# Fitting an antibody to the surface of HPr

How does an antibody recognize a surface that is both oily and polar? The target here is a bacterial phosphocarrier protein of the HPr family, and the site sets a methionine-rich helix among charged side chains, hydroxyls and exposed backbone. Covering nonpolar atoms is generally favorable, but polar groups stripped of water need new partners, and a binder has to balance the two.

Target sequence: MLKQSIEIINKLGLHARASNKFTQTASQFKSEVWVTKNGSRVNGKSIMGLMMLAAAKGTVIELETDGADEAEAMRALTDLINGYFGEGE

Starting antibody Fv, heavy and light variable domains: VH: EVQLVQSGAEVKKPGASVKVSCKASGYTSTISMDHWVRQAPGQGLEWIGYIITIIGLTTYRRKFQGRVTMTADTSTSTVYMELSSLRSEDTAVYYCARVEAPLFPRPIRFYWGQGTLVTVSS VL: DVQVTQSPSSLSASVGDRVTITCRSSQSVLYYNGKNLLSWYLHKPGKAPQLLIYEASKLESGVPDRFSGSGSGTDFTLTISSLQPEDFATYYCQQLHLDILTFGQGTKVEIK

A model of the two together, with the target as the first chain:
């Protein structure tokens, strides 16, 4: 199991399209993926769960990946976040 | 509180298509997850898929892929489910069920339409 | 895929009886913010499903307190403490797992 804190840096934050991209990326891996904001922990493969967090730009979240491919999952998700969910800003 | 009103009953022949509407009123958000569920006579509830409004993202149960299309018109707060190449086993009551985001920490609960009977007969 | 099994599939009861219906998920319920995403519905022919219980144990507004839900993980129970004439219906449990709805097969509660 891996844990990592990461800041949401894209302009719109973890909105509907970003949440979809996160879940599509997370679902490529067999590992469990969990996202925590301010004590609220959601399944990172659930679009509704991620949207309910409403993590804005500047929010620090905690990523957890747990499984055989947990390292690859963590890298893919952190790369997605640090790449602004592909939104350019 | 959200209220969902569906279009009326339909009778179709095999091979035709049906498009069922589901209009929301009351408290509504531009972003929602709208599920479609059906119940055939003597059967339980069967999930068909969902659409997330405004972004138009759809996910369909595999058995319906290729035959189902869900769309949304956010200006009228209406979601549509179209099922094509109808067969007699598609005879069922079709329900829409909605969860509205993004009001955290709103409880996860569904609002249901009244159902639409679709009858497919030769 | 998550499978949800309800039992019994039907039962006969009299007004005033205590009724218990169980719902079992094939996997531990994935929860949103530590909550069990399991709901109970009452369904009568010609009407929309009526939400009774959400998040396993929370009573929906306007639902009489004779209805209660309990359980966690994979095993959940709906209890009607004193059955009323309007309670003769089919009951469904419903799980939300990764944005997919899965229903139990239903429990028909009939007048004895």
């Amino acid at each position: 199991m891996l844990k990592q804190s990461i800041e949401i840096i894209n302009k719109l934050g973890l909105h509907a399209r970003a949440s979809n991209k996160f879940t599509q990326t997370a679902s490529q891996f067999k590992s469990e993926v969990w996202v925590t904001k301010n004590g609220s922990r959601v399944n990172g493969k659930s679009i509704m769960g991620l949207m309910m967090l409403a993590a804005a730009k500047g929010t620090v979240i905690e990523l957890e990946t747990d499984g055989a491919d947990e390292a690859e999952a963590m890298r893919a998700l952190t790369d997605l976040i640090n790449g602004y969910f592909g939104e350019g800003e | 509180e959200v209220q969902l009103v569906q279009s009326g009953a339909e009778v179709k022949k095999p091979g035709a298509s049906v498009k069922v509407s589901c209009k929301a009123s009351g408290y509504t958000s531009t972003i929602s997850m709208d599920h479609w569920v059906r119940q055939a006579p003597g059967q339980g509830l069967e999930w068909i898929g969902y659409i997330i409004t405004i972004i138009g993202l759809t996910t369909y149960r595999r058995k319906f892929q290729g035959r189902v299309t869900m769309t949304a018109d956010t200006s009228t707060s209406t979601v549509y489910m179209e099922l094509s190449s109808l067969r007699s086993e598609d005879t069922a009551v079709y329900y829409c069920a909605r969860v509205e985001a993004p009001l955290f920490p709103r409880p996860i609960r569904f609002y249901w339409g009244q159902g639409t009977l679709v009858t497919v007969s030769s | 895929d998550v499978q949800v099994t309800q039992s019994p599939s039907s039962l006969s009861a009299s007004v005033g009886d205590r009724v218990t219906i169980t719902c079992r998920s094939s996997q531990s319920v994935l929860y949103y913010n530590g909550k069990n995403l399991l709901s109970w519905y009452l369904h009568k022919p010609g009407k929309a499903p009526q939400l009774l219980i959400y998040e396993a144990s929370k009573l929906e507004s306007g639902v009489p307190d004779r209805f209660s839900g309990s359980g966690s993980g994979t095993d959940f129970t709906l209890t009607i403490s004193s059955l009323q004439p309007e309670d003769f219906a089919t009951y469904y449990c419903q799980q939300l797992h990764l944005d997919i709805l899965t229903f139990g097969q239903g429990t028909k509660v009939e007048i004895k």

Residues are numbered sequentially along each chain, not by an antibody convention. All structures and outcomes here are computed predictions, with no affinity measured. In each step, a script mutates the baseline, meaning the best design so far, and the variant is compared with it.

## Step 1: Heavy-chain Met33 to Ile and Arg106 to Pro

Heavy-chain Met33, in CDR-H1, rests against target Met48, while Arg106, in CDR-H3, only grazes target Met52. Replacing them with Ile and Pro gives a design that ranks better, and it becomes the baseline.

Both new residues keep the old contacts, and light-chain Tyr31 now meets target Gly49 and hydrogen bonds to its backbone. Stiffer residues, or one less charge beside a methionine, may help, but the paired mutations cannot be credited separately.

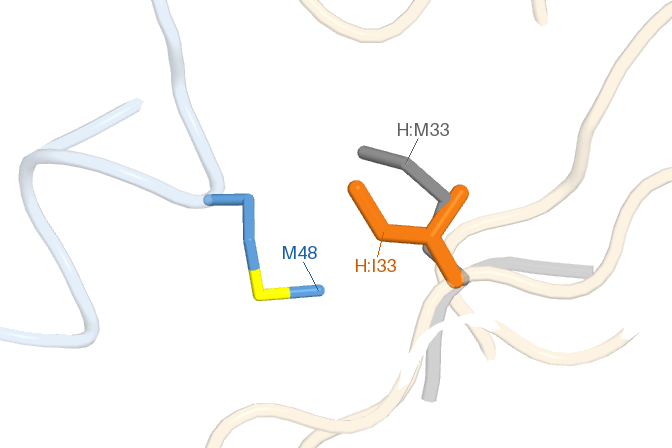
Heavy-chain Met33 to Ile beside target Met48, with the old side chain in gray, the new one in orange and the target in blue. In every panel, a dashed line is a polar contact in that particular model; only those that persist from model to model count as bonds in the text.

## Step 2: Heavy-chain Pro102 to Gly

Heavy-chain Pro102, in CDR-H3, makes only glancing contact with target Met52. Mutating it to Gly is predicted to stabilize the complex, so Gly102 joins Ile33 and Pro106 in the baseline.

Glycine hardly touches Met52 either, and light-chain Tyr31 loses its new contacts with target Gly49. The contacts therefore do not explain the gain. Removing the proline ring may let the loop settle more comfortably.

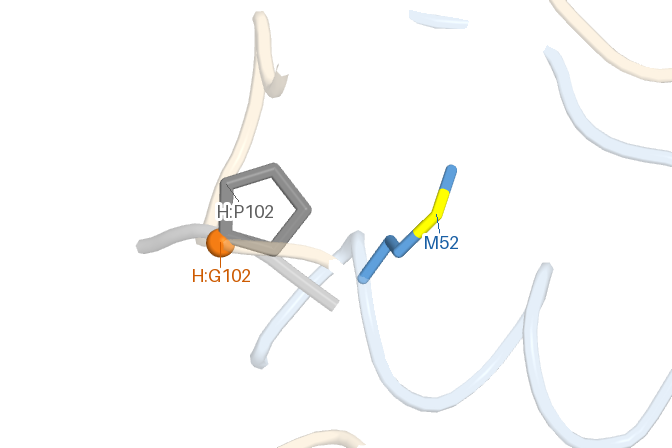
Heavy-chain Pro102 to Gly, with target Met52.

## Step 3: Heavy-chain Val99 to Met and Ala101 to Leu

In CDR-H3, heavy-chain Val99 lies against target Met48, and Ala101 against both Met48 and Met52. With Met and Leu in their places, the design ranks worse and is set aside.

Met99 still reaches Met48, but Leu101 shifts to target Met51. Heavy-chain Ile31 loses target Met51 and Met52, and heavy-chain Ile54 loses target Ala16. The added bulk seems to displace neighboring loops.

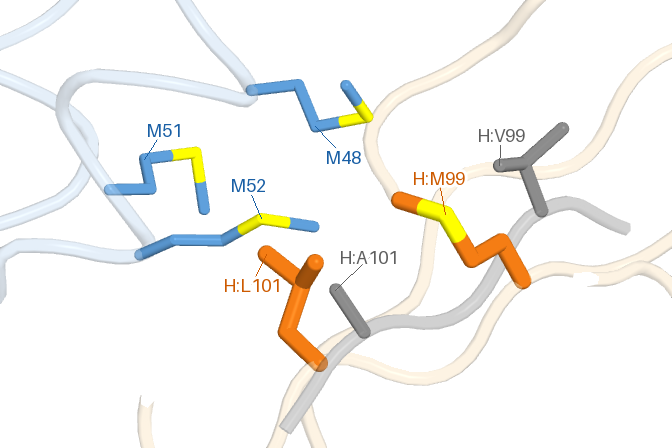
Heavy-chain Val99 to Met and Ala101 to Leu, with target Met48, Met51 and Met52.

## Step 4: Heavy-chain Ala101 to Leu

This time heavy-chain Ala101, against target Met48 and Met52, becomes Leu on its own. The variant is less likely to bind, by the model, so alanine stays.

Leu101 touches Met48, Met51 and Met52, and other antibody residues gain contacts too. Yet heavy-chain Ile31 again loses Met52, and heavy-chain Ile54 again loses target Ala16. A small residue here probably allows a better overall fit, even though a larger one touches more.

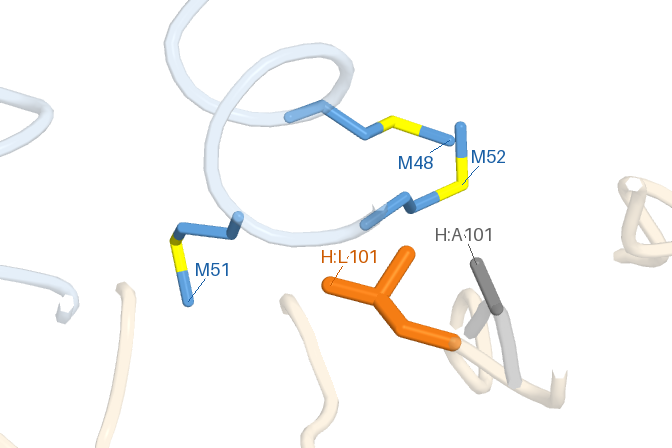
Heavy-chain Ala101 to Leu among target Met48, Met51 and Met52.

## Step 5: Heavy-chain Ile31 to Asn

Heavy-chain Ile31, in CDR-H1, nestles against target Met48, Met51 and Met52. Exchanging it for Asn is predicted to destabilize the complex, and the baseline stands.

Asn31 only skims the methionines, although light-chain Tyr31 picks up contacts with target Met48 and Gly49. Asparagine is fairly close to isoleucine in size, so the likely problem is its polar amide, a poor partner for these greasy side chains.

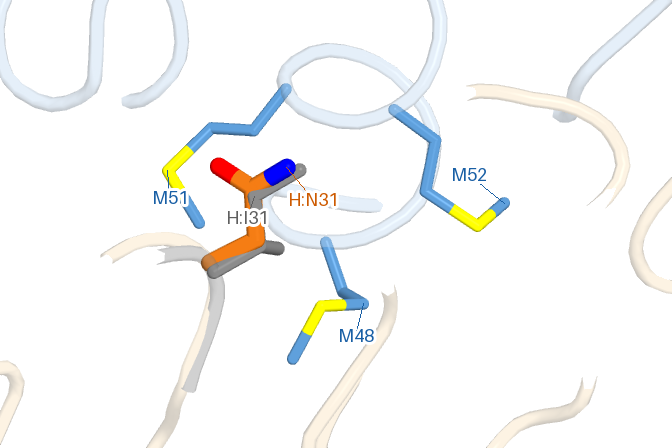
Heavy-chain Ile31 to Asn, with target Met48, Met51 and Met52.

## Step 6: Heavy-chain Leu103 to Pro

Heavy-chain Leu103, in CDR-H3, leans on target Ala54, just past the methionine helix. The Pro variant ranks about the same and is not adopted.

Pro103 gives up Ala54 and merely brushes target Met52. The leucine contact apparently contributes little, or proline's rigidity offsets its loss.

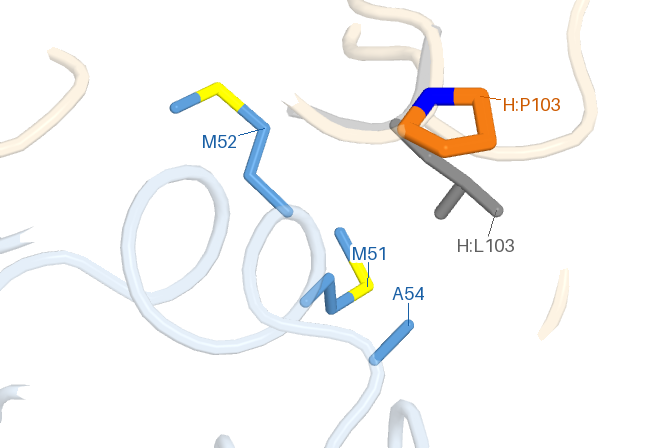
Heavy-chain Leu103 to Pro, with target Met51, Met52 and Ala54.

## Step 7: Heavy-chain Ile31 to Asp and Ser32 to Thr

Heavy-chain Ile31 covers target Met48, Met51 and Met52, while its neighbor Ser32 scarcely reaches Met48. Changing them to Asp and Thr makes the antibody far less likely to bind, by the model, and neither is kept.

Neither new residue holds a consistent contact with the target, and heavy-chain Ala101 and light-chain Tyr32 both lose Met52. Burying a carboxylate among methionines should cost more than burying the amide of step 5, though Thr32 may share the blame.

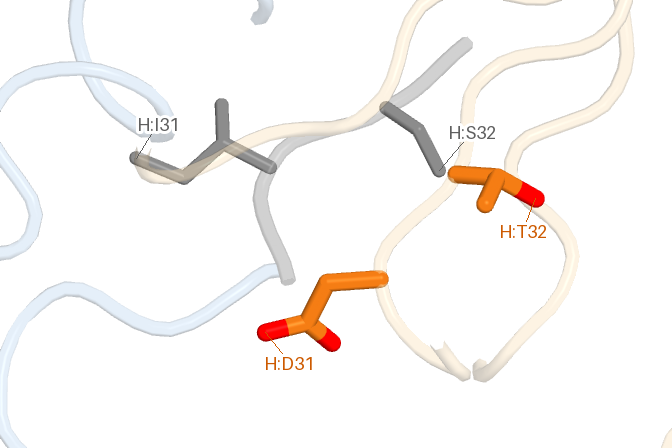
Heavy-chain Ile31 to Asp and Ser32 to Thr, with the old binder overlaid on the new pose.

## Step 8: Heavy-chain Pro106 to Met

In the current baseline, heavy-chain Pro106 sits against target Met52. Substituting Met is predicted to leave the stability of the complex about unchanged, so proline remains.

Despite its length, Met106 makes only marginal contact with Met52. This suggests that neither the proline ring nor its packing is essential here.

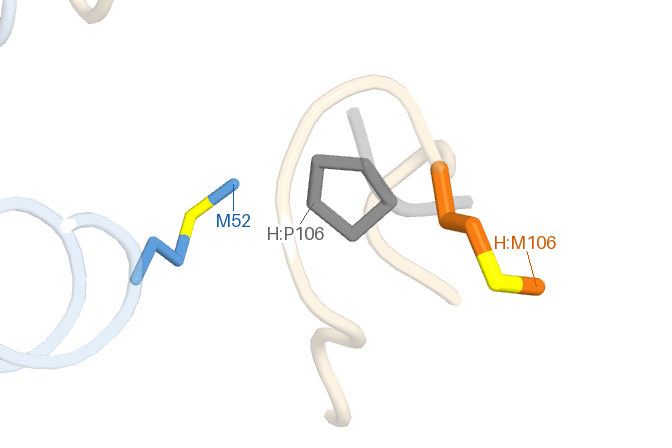
Heavy-chain Pro106 to Met, with target Met52.

## Step 9: Light-chain Tyr32 to Glu and Leu98 to His

Light-chain Tyr32, in CDR-L1, lies on target Val42 and Met52, and Leu98, in CDR-L3, on target Asn43 and Lys45. The variant carrying Glu and His ranks far worse and is dropped.

Glu32 keeps Val42 but loses Met52, while His98 touches Lys45 and hydrogen bonds to Asn43. Heavy-chain Phe104 also loses Met52, and light-chain Tyr31 loses its backbone hydrogen bond with Asn43. Trading an aromatic ring for a charge plausibly disrupts the nonpolar cover over Met52, but His98 could contribute too.

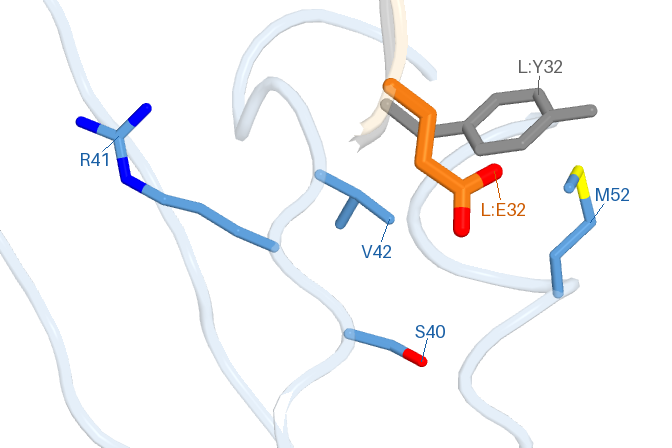
Light-chain Tyr32 to Glu, with target Ser40, Arg41, Val42 and Met52.

## Step 10: Light-chain Asn33 to Arg and Asp99 to Phe

Light-chain Asn33, in CDR-L1, hydrogen bonds to the backbone of target Arg41. Light-chain Asp99, in CDR-L3, hydrogen bonds to target Ser46 and the backbone of Ile47 and Met48. Mutating the pair to Arg and Phe is predicted to destabilize the complex severely, and the baseline is retained.

The antibody can no longer be placed on the target with confidence, so new contacts cannot be read. Phenylalanine cannot reproduce aspartate's hydrogen bonds, and arginine brings positive charge near Arg41. Either could be responsible.

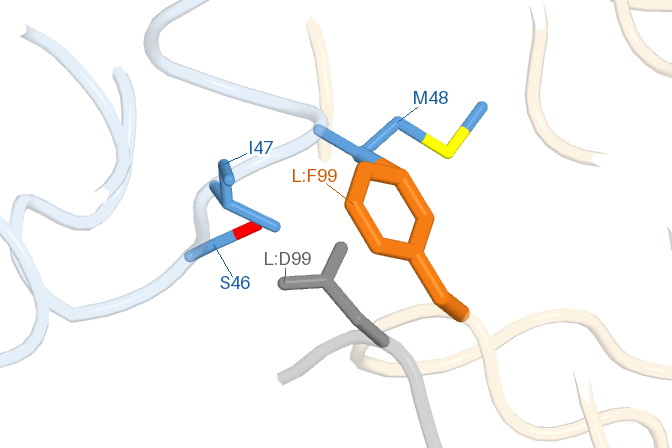
Light-chain Asp99 to Phe, with target Ser46, Ile47 and Met48.

## Step 11: Heavy-chain Ile55 to Lys

Heavy-chain Ile55, in CDR-H2, presses on target Ala16 and Arg17, on a separate helix. With Lys here, the design is far less likely to bind, by the model, and isoleucine stays.

Lys55 puts its positive charge close to that of Arg17. Contacts shift elsewhere as well, with heavy-chain Ile31 and Ala101 both losing target Met52. Repulsion, added to the lost nonpolar packing, is the likely cause.

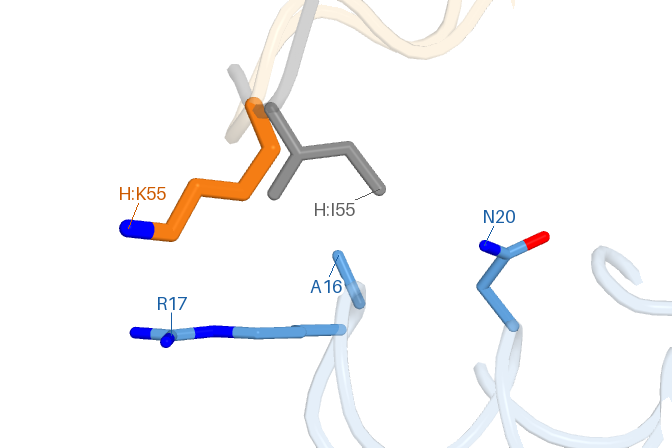
Heavy-chain Ile55 to Lys, with target Ala16, Arg17 and Asn20.

## Step 12: Light-chain Asp99 to Val

Light-chain Asp99, the hydrogen-bond partner of target Ser46, Ile47 and Met48, now changes alone, to Val. The result ranks far worse and is discarded.

Again no reliable binding arrangement emerges, so replacing this aspartate is enough to unsettle the prediction. Ile47 and Met48 begin a helix, where backbone NH groups lack their usual partners. A carboxylate probably caps that helix end, which neither valine nor phenylalanine can do.

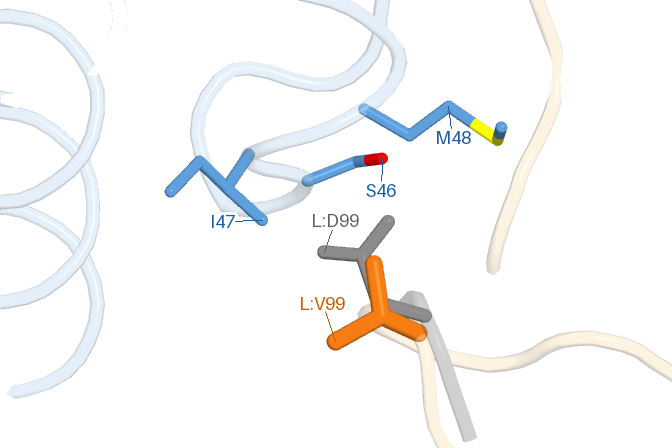
Light-chain Asp99 to Val, with target Ser46, Ile47 and Met48.

## Step 13: Heavy-chain Ile31 to Asn and Leu103 to Gly

Heavy-chain Ile31 spans target Met48, Met51 and Met52, and Leu103 meets target Ala54. Together, Asn31 and Gly103 are predicted to destabilize the complex and are not carried forward.

Asn31 retains only Met51, and Gly103 has no lasting contact. Since Asn31 alone is unfavorable and Pro103 is tolerated, the lost methionine packing is the likelier cause, although glycine is not tested separately.

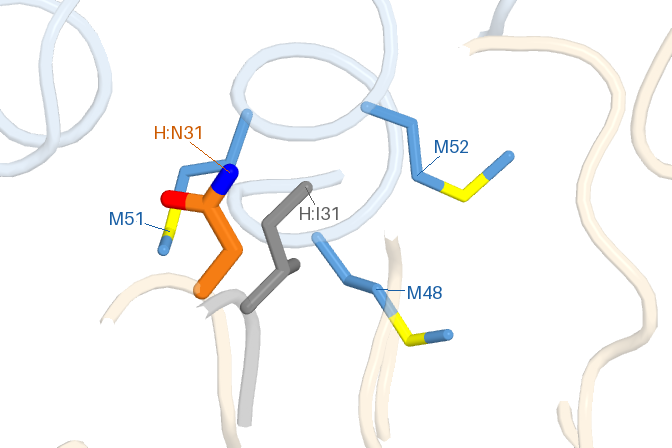
Heavy-chain Ile31 to Asn beside target Met48, Met51 and Met52.

## Step 14: Heavy-chain Pro106 to Val and light-chain Tyr32 to Phe

Heavy-chain Pro106 touches target Met52, and light-chain Tyr32 touches both target Val42 and Met52. With Val and Phe, the antibody is about as likely to bind, by the model, and the baseline does not change.

Val106 only brushes Met52, while Phe32 preserves both ring contacts. Light-chain Tyr31 loses its backbone bond with target Asn43 at no evident cost. At light-chain position 32, the ring appears to matter more than the hydroxyl.

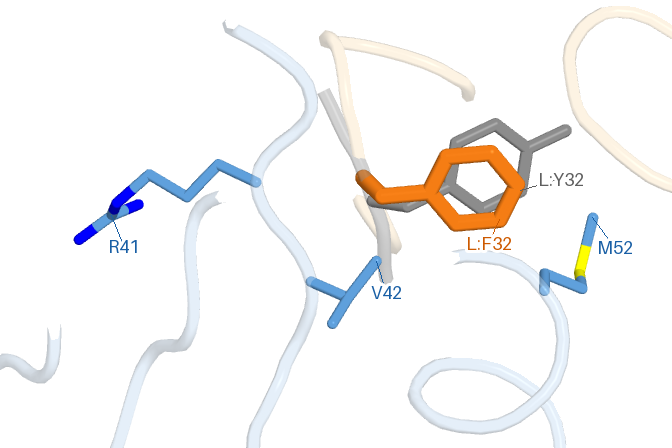
Light-chain Tyr32 to Phe, with target Arg41, Val42 and Met52.

## Step 15: Light-chain Tyr31 to Thr

Light-chain Tyr31, in CDR-L1, shares a backbone hydrogen bond with target Asn43, and both touches and hydrogen bonds to target Ser46. The Thr variant ranks roughly level with the baseline, which keeps tyrosine.

Thr31 makes only faint contact with target Trp34 and Arg41, and heavy-chain Phe104 loses target Ser40 and Met52. The contacts do not explain why these losses cost so little.

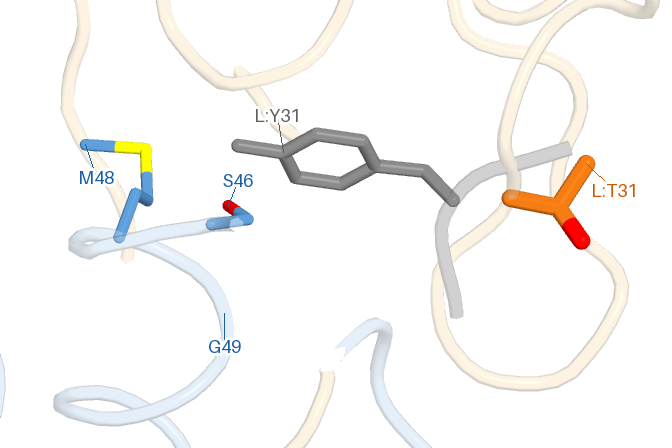
Light-chain Tyr31 to Thr, with target Ser46, Met48 and Gly49.

## Step 16: Heavy-chain Leu57 to Ala

Heavy-chain Leu57, in CDR-H2, rests on target Asn20. Trimming it to Ala has little predicted effect on the stability of the complex, and leucine is retained.

Ala57 hardly reaches Asn20, and the backbone bond between light-chain Tyr31 and target Asn43 disappears. A leucine against a polar amide probably offers little to begin with.

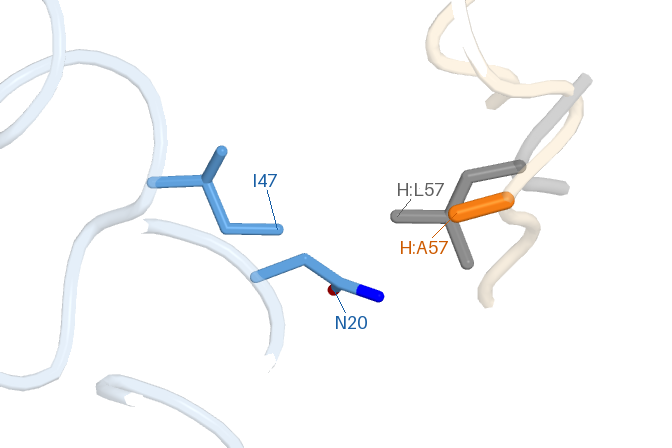
Heavy-chain Leu57 to Ala, with target Asn20 and Ile47.

## Step 17: Heavy-chain Ile33 to Phe and light-chain Leu98 to Gln

Heavy-chain Ile33 contacts target Met48, and light-chain Leu98 contacts target Asn43 and Lys45. Introducing Phe and Gln is predicted to destabilize the complex greatly, so neither is kept.

Phe33 spreads across target Ile47, Met48 and Met51, while Gln98 holds only Lys45. Heavy-chain Ile31 loses target Met52 and heavy-chain Ile54 loses target Ala16, echoing the apparent crowding of step 4. However, light-chain Leu98 also changes in step 9, so its loss may matter too.

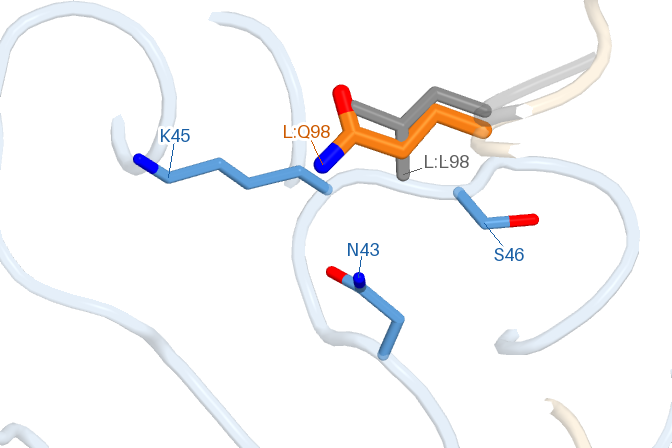
Light-chain Leu98 to Gln, with target Asn43, Lys45 and Ser46.

## The final design

The best design is the baseline from step 2, carrying heavy-chain Met33 to Ile, Pro102 to Gly and Arg106 to Pro. It ranks far better than the start, and its interface is predicted with moderate confidence.

Final sequence: VH: EVQLVQSGAEVKKPGASVKVSCKASGYTSTISIDHWVRQAPGQGLEWIGYIITIIGLTTYRRKFQGRVTMTADTSTSTVYMELSSLRSEDTAVYYCARVEAGLFPPPIRFYWGQGTLVTVSS VL: DVQVTQSPSSLSASVGDRVTITCRSSQSVLYYNGKNLLSWYLHKPGKAPQLLIYEASKLESGVPDRFSGSGSGTDFTLTISSLQPEDFATYYCQQLHLDILTFGQGTKVEIK

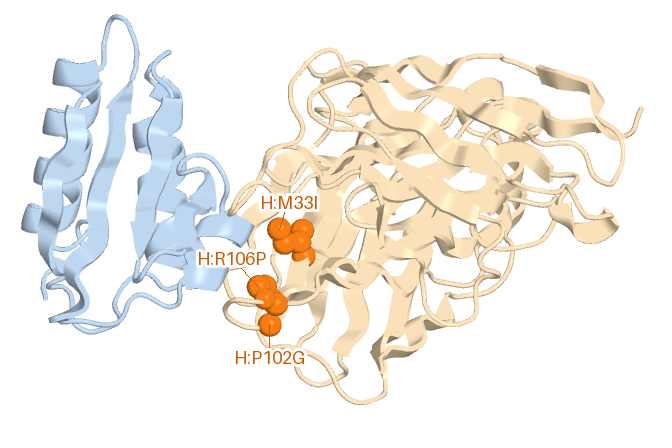
The final complex, with the target in pale blue, the antibody in pale orange and the side chains that differ from the start as orange spheres.

## What this target wants from a binder

The predictions favor a close-fitting nonpolar cover over target Met48, Met51 and Met52. That means a hydrophobic residue like Ile at heavy-chain 31, a small one like Ala at heavy-chain 101, and probably an aromatic ring at light-chain 32. Heavy-chain Ile33, Val99 and Phe104 add to this cover, though none is tested alone, and Gly is preferred over Pro at heavy-chain 102.

Around that patch, the predictions favor light-chain Asp99 hydrogen bonding to the helix start beside target Ser46, and nonpolar heavy-chain Ile55 against target Ala16 and Arg17. Heavy-chain 57, 103 and 106 and light-chain 31 look more forgiving.

The changes to avoid, by the model, are polar or charged groups against the methionines, positive charge near target Arg17, a nonpolar replacement for the capping aspartate, and extra bulk that gains local contacts by displacing its neighbors.